# A minibinder for the helices and strands of an HU protein

The binder covers a surface with two parts: a helical face, where small and nonpolar side chains lie among charged ones, and a set of β-strands offering an open backbone edge, aliphatic side chains and a basic flank. This surface belongs to an HU family DNA-binding protein from Nioella sp.

Target sequence: MKDNQADDAIETEEARAAFKMKDLMEAIASQSELKRSDLREAAGLVCDALGAALAEGRSLQLPGLGKITERRRESKPSGELIVARIKLAKPAETGSGASDEEE

Starting 90-residue binder: SLELVEAALKALVKFVRELFSEIADDDDDEDPYIELVAFVSPGGVKLAFEPGKGDPDSDIDELADEDDESLDEAAEAFISSFISALEEAS

This is the structural model for those sequences.
Amino acid sequence: MKDNQADDAIETEEARAAFKMKDLMEAIASQSELKRSDLREAAGLVCDALGAALAEGRSLQLPGLGKITERRRESKPSGELIVARIKLAKPAETGSGASDEEE
Amino acid sequence: SLELVEAALKALVKFVRELFSEIADDDDDEDPYIELVAFVSPGGVKLAFEPGKGDPDSDIDELADEDDESLDEAAEAFISSFISALEEAS
């Protein structure tokens, strides 16, 4: 059973936050109540939530994965193809530190 | 349960980071990345991941430029690996 009402706890910053793990969990929970014990169902829900976020054009920021940014989008007769790039979430910007002239 | 979904997310993260492991040089090489291709349709969402390296120019189009067969194969391979990892984790 859920221990606290996480799905209605804090909704004040829905406006502009990057898509994070908590957003993914909340989207899955609000879409339908999870059945117990079906691993395939959990995997499908994760993929569905990621695809929906990409279809909205949101950048995703997931712990461990880093930042996911849309690069290309194509409309096909059977659906929509979205190509995005995942940059590994490295705390040390050693390679990209040279671009840090933004003040 | 939310614990199962969280385990699924951790498995996905691990899968993607293992793809990165061969190309993750943190020196001033080319920027390593994973190309995520999502196919969103009324029938559902299919995801495929492909490691890449290089300029942001045209390398990104490899999987998207391939035939739908190649994309479907990559997506099936990913989801099969993902489900297998979840079964072992649970």

The binder lays helices against the helical face and pairs its first strand with the open edge. All structures and effects on binding described here are computed predictions, not measurements. Mutations are always in the binder, and each mutant is compared with the template, the best design up to that point.

## Glu35Asn + Val45Thr + Asp68Glu

Predicted binding is stronger, and this mutant becomes the template. On the second strand, Thr45 keeps valine's contacts with target Cys47 and Gly51 and adds a backbone hydrogen bond to target Asp48. Position 68 trades a salt bridge with target Lys76 for a hydrogen bond to target Ser78, while position 35 leaves target Val83. The gain cannot be assigned to one mutation.

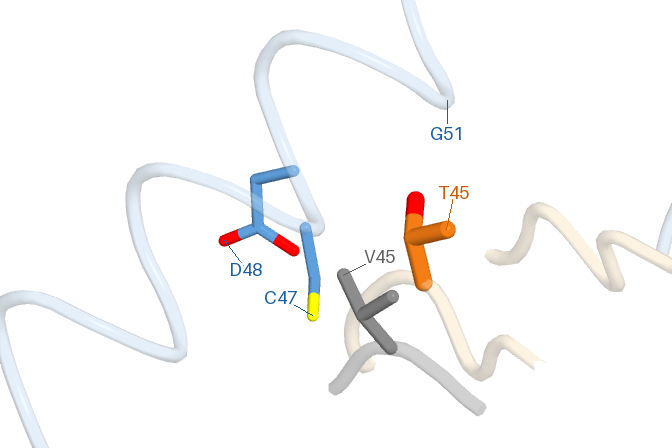
Val45Thr beside target Cys47, Asp48 and Gly51, with the old side chain gray, the new orange and target residues blue. In every panel, a dashed line is a polar contact in that particular model; only those that persist from model to model count as bonds in the text.

## Phe39Asn + Asp61Glu + Ser90Asp

This combination is predicted to be damaging. On the first strand, Phe39 covers target Lys76 and Ser78 through Leu81, whereas asparagine only hydrogen-bonds to that serine. Glu61 loses aspartate's salt bridge with target Arg72, and position 90 stays uninvolved. Either loss could explain the decline.

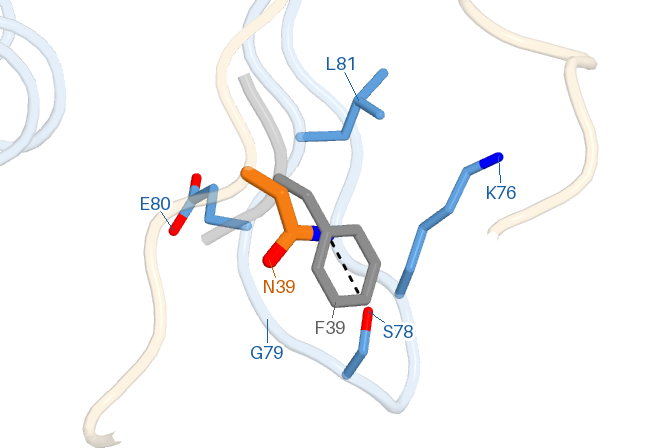
Phe39Asn with target Lys76 and Ser78 through Leu81.

## Ser41Thr + Glu66Met + Ala89Leu

These mutations are predicted to be advantageous and are carried forward. The contacts do not explain why: positions 41 and 66 only graze the target before and after, and position 89 never holds a contact.

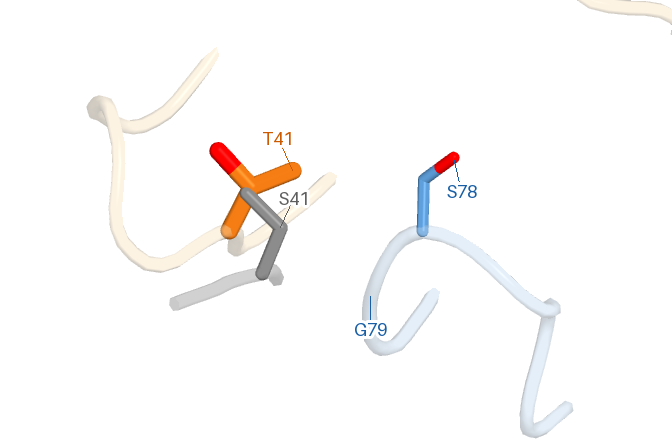
Ser41Thr near target Ser78 and Gly79.

## Val13Thr + Ile60Glu + Ile79Arg

Predicted binding is weaker. Thr13 still meets target Gly64 and Leu65, but brings a hydroxyl to a nonpolar contact. On the second helix, Glu60 loses isoleucine's packing against target Arg71 and Arg72 without forming a salt bridge. Position 79 remains peripheral.

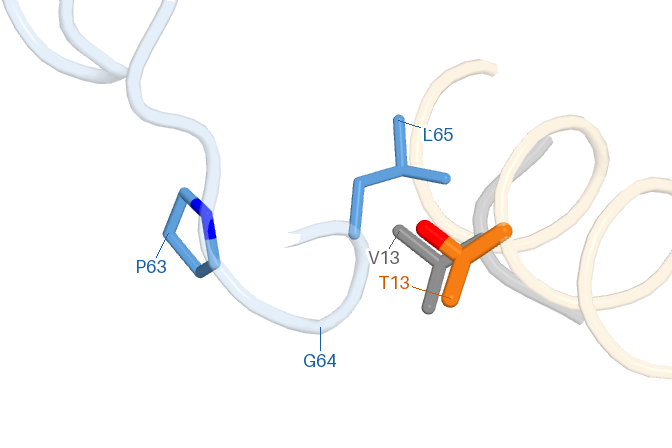
Val13Thr with target Pro63, Gly64 and Leu65.

## Val16Phe + Ala38Met + Thr45Phe

Here predicted binding is much weaker. Phe16 stays on target Leu65. Met38 and Phe45 both reach target Gly51 and Ala55, while binder Val40 leaves that glycine and the hydrogen bond to target Asp48 disappears. Large side chains probably crowd this close approach to the target helix.

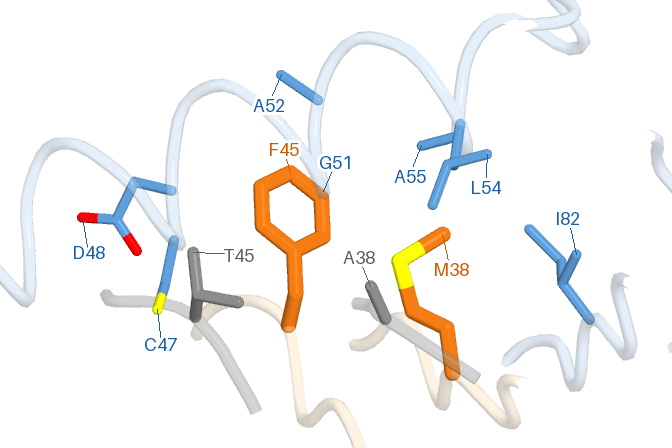
Ala38Met and Thr45Phe around target Asp48, Gly51 and Ala55.

## Asn35Leu + Ala38Ile + Thr45His

The set is predicted to be damaging. Leu35 gains contact with target Val83 and Arg85, Ile38 reaches target Gly51 and Leu54, and His45 hydrogen-bonds to target Asp48. Yet binder Val40 again loses target Gly51, consistent with crowding.

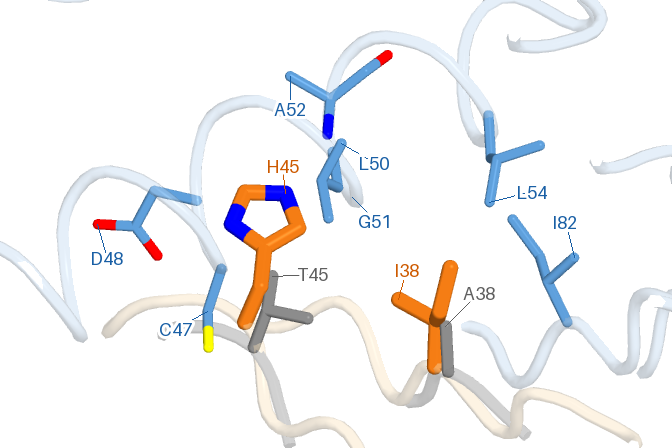
Thr45His and Ala38Ile around target Asp48, Gly51 and Leu54.

## Ser1Met + Phe20Met + Ile34Met

Binding is predicted to weaken. Met1 reaches target Lys35, and Met20 and Met34 retain target Leu88 and Ile86, respectively. Apart from binder Phe82 losing target Val46, the contacts offer little explanation.

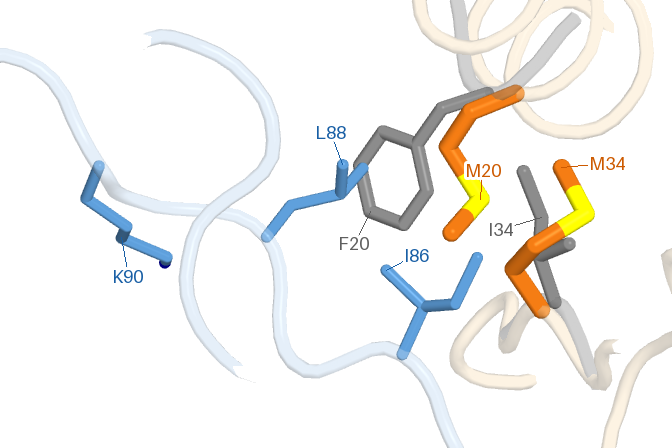
Ile34Met and Phe20Met beside target Ile86 and Leu88.

## Phe20Met + Phe39Met + Phe82Arg

This mutant has weaker predicted binding. Met20 keeps target Leu88, but Met39 covers less than the ring did. On the third helix, Arg82 abandons phenylalanine's patch of target Ala43, Val46 and Cys47, probably a poor environment for a charge. A new salt bridge between binder Glu76 and target Arg40 does not offset the changes.

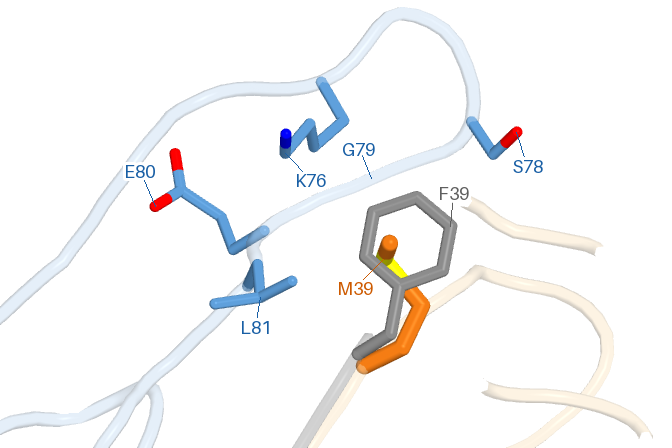
Phe39Met with target Lys76 and Ser78 through Leu81.

## Val16Ala + Ser84Asp + Glu87Ala

Predicted binding is stronger, making this the new template. Position 84, previously unengaged, forms a salt bridge with target Arg36, which binder Ile83 now also contacts. The alanines largely withdraw from target Leu65 and Leu39. The new charge pair plausibly outweighs the lost packing, though it is not tested alone.

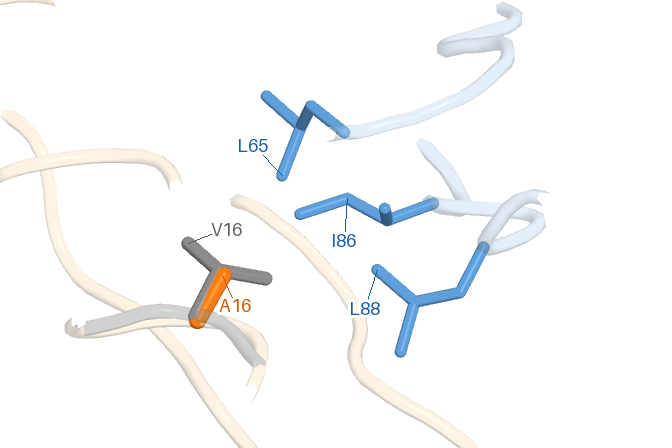
Val16Ala near target Leu65, Ile86 and Leu88.

## Ile34Glu + Ala64Gln + Phe82Trp

These changes are predicted to be severely damaging. The binder cannot be placed reliably, so its new contacts are unknown. In the template, Ile34 lies against target Ile86, Ala64 against target Arg72 and Glu74, and Phe82 on the helical face. Charge at the first site or bulk at the others may disrupt the fit.

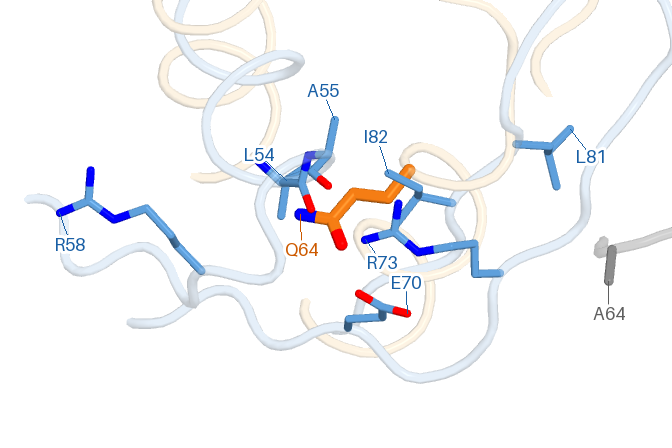
Ala64Gln, overlaid on the template's pose, with target Leu54, Arg58, Arg73 and Ile82.

## Leu4Ile + Arg17Ala + Asp61Glu

Predicted binding is far weaker. Ile4 preserves leucine's contacts, but Ala17 cannot make arginine's hydrogen bonds to the backbone of target Gly64 and Ala89. The salt bridges from position 61 to target Arg72 and from binder Asp84 to target Arg36 also vanish. These polar losses are the likely cause.

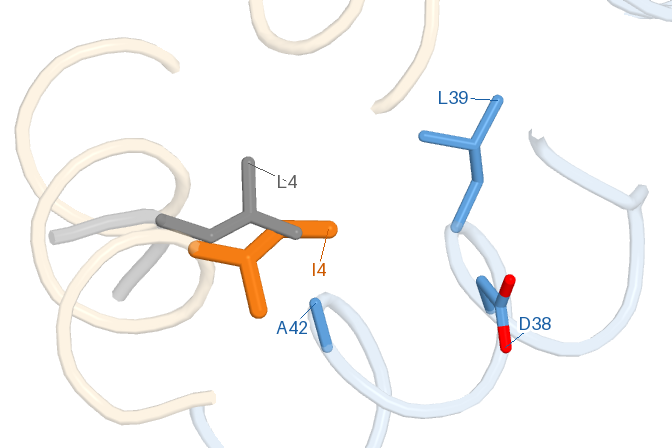
Leu4Ile beside target Asp38, Leu39 and Ala42.

## Thr45Tyr + Leu47Asp + Glu68Gln

The combination is predicted to be highly damaging, and no dependable model of the complex emerges. Asp47 puts a charge where leucine met target Cys47, and Tyr45 adds bulk near target Gly51. Either could be disruptive, and whether Gln68 keeps the hydrogen bond to target Ser78 is unknown.

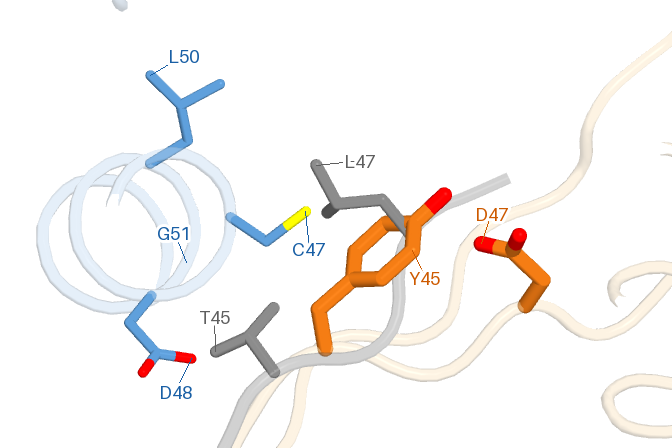
Thr45Tyr and Leu47Asp, overlaid on the template's pose, with target Cys47, Asp48, Leu50 and Gly51.

## Leu4Phe + Ile60Gln + Ala64Lys

Much weaker binding is predicted. Phe4 keeps target Ala42 but loses target Asp38 and Leu39. Gln60 releases target Arg71 and Arg72, and Lys64 loses target Glu74 and the backbone hydrogen bond to target Lys76. A long, positive side chain may suit this basic flank poorly.

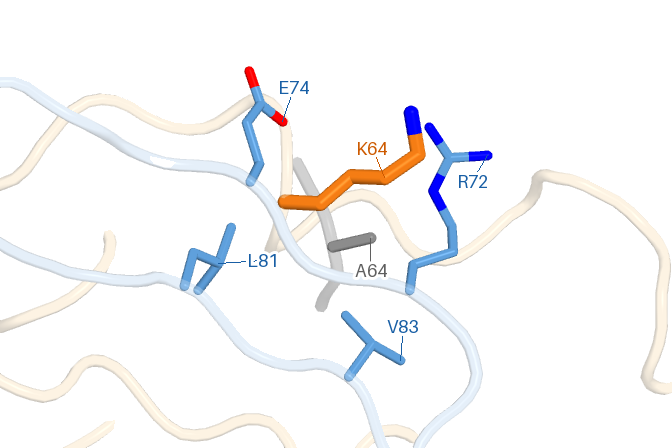
Ala64Lys near target Arg72, Glu74, Leu81 and Val83.

## Val5Ile + Phe15Met + Leu63Ile

These mutations are predicted to be tolerated, with binding about unchanged, so the template stays. Ile5 meets target Ala42 more fully, Ile63 keeps target Val83, and position 15 remains outside the interface. All three swaps preserve nonpolar character.

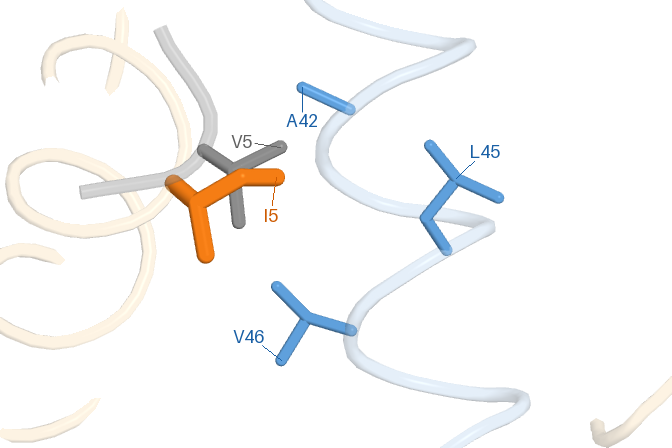
Val5Ile beside target Ala42, Leu45 and Val46.

## Phe20Tyr + Ile34Val + Ala64Leu

Predicted binding weakens. Tyr20 retains target Leu88, and Leu64 exchanges target Glu74 for target Leu81 and Val83. The shorter Val34 keeps its backbone pairing with target Ile86 but loses the side-chain contact, a possible source of the decline.

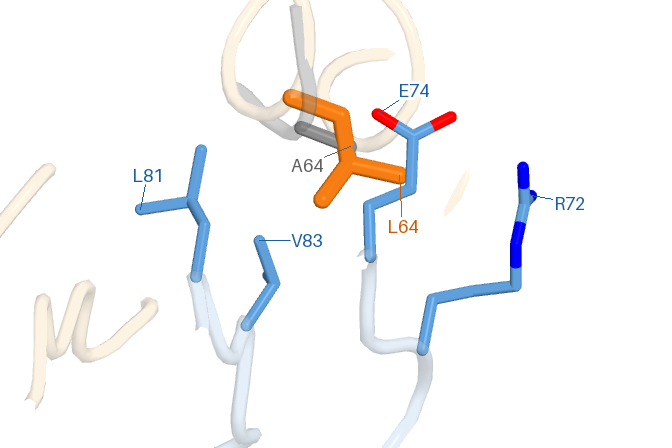
Ala64Leu near target Arg72, Glu74, Leu81 and Val83.

## Ala8Asp + Phe82Leu + Ala87Gly

This set is predicted to be very damaging. Where alanine met only target Ala42, Asp8 extends to target Ala43 and Val46, probably paying to bury its charge despite a new hydrogen bond. Leu82 loses target Val46 and Cys47. Position 87 stays marginal, although glycine may destabilize its helix.

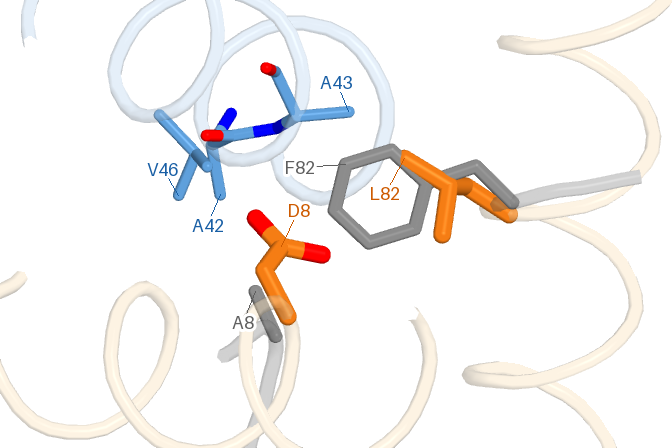
Ala8Asp and Phe82Leu with target Ala42, Ala43 and Val46, the template overlaid on the mutant's pose.

## Ile34Tyr + Val37Lys + Pro56Glu

Binding is predicted to be far weaker. Tyr34 maintains backbone pairing with target Ile86 without the side-chain packing, Lys37 only brushes target Leu81, and Glu56 loses proline's contact with target Arg85. Strand pairing appears to need the support of well-fitted side chains.

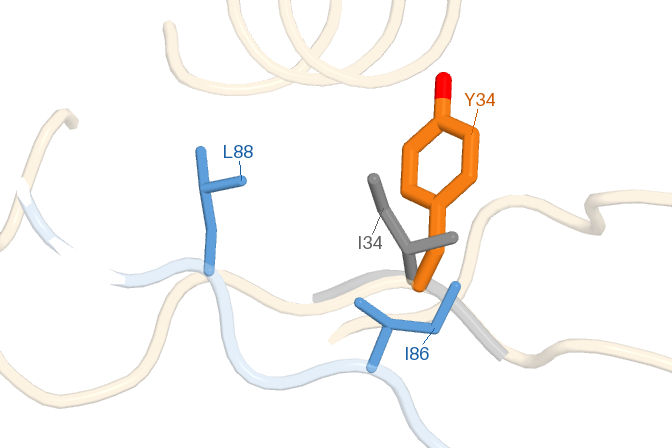
Ile34Tyr beside target Ile86 and Leu88.

## The final design and the target's preferences

The best design carries Glu35Asn + Val45Thr + Asp68Glu, Ser41Thr + Glu66Met + Ala89Leu, and Val16Ala + Ser84Asp + Glu87Ala. Its predicted binding is much stronger than the starting design's, and its interface is modelled with confidence.

Final sequence: SLELVEAALKALVKFARELFSEIADDDDDEDPYINLVAFVTPGGTKLAFEPGKGDPDSDIDELADMDEESLDEAAEAFISSFIDALAELS

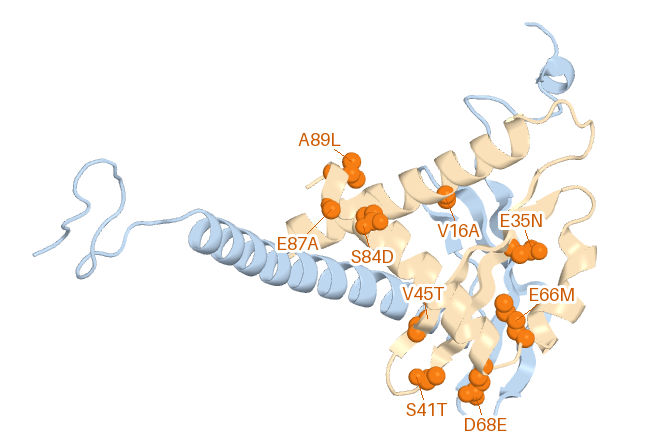
The final complex, with the target pale blue, the binder pale orange and side chains that differ from the start as orange spheres.

Because mutations come in groups, preferences at single positions are inferences. The predictions favor a binder strand whose positions 34, 36, 38 and 40 pair with the backbone of target Ile86, Ala84, Ile82 and Glu80, supported by isoleucine at 34, valine at 37 and phenylalanine at 39. They also favor nonpolar binder residues on the helical face (Leu4, Ala8, Leu47 and Phe82), with binder Val13 and Phe20 covering target Leu65 and Leu88.

Around this core, the favored binder offers Arg17 to the target backbone, Glu68 to target Ser78, Ile60 and Asp61 to target Arg72, and Asp84 to target Arg36. The predictions argue against bulk at binder positions 38, 45 and 64, charges on the nonpolar patches, and lengthening Asp61 to glutamate, which keeps the charge but loses the salt bridge.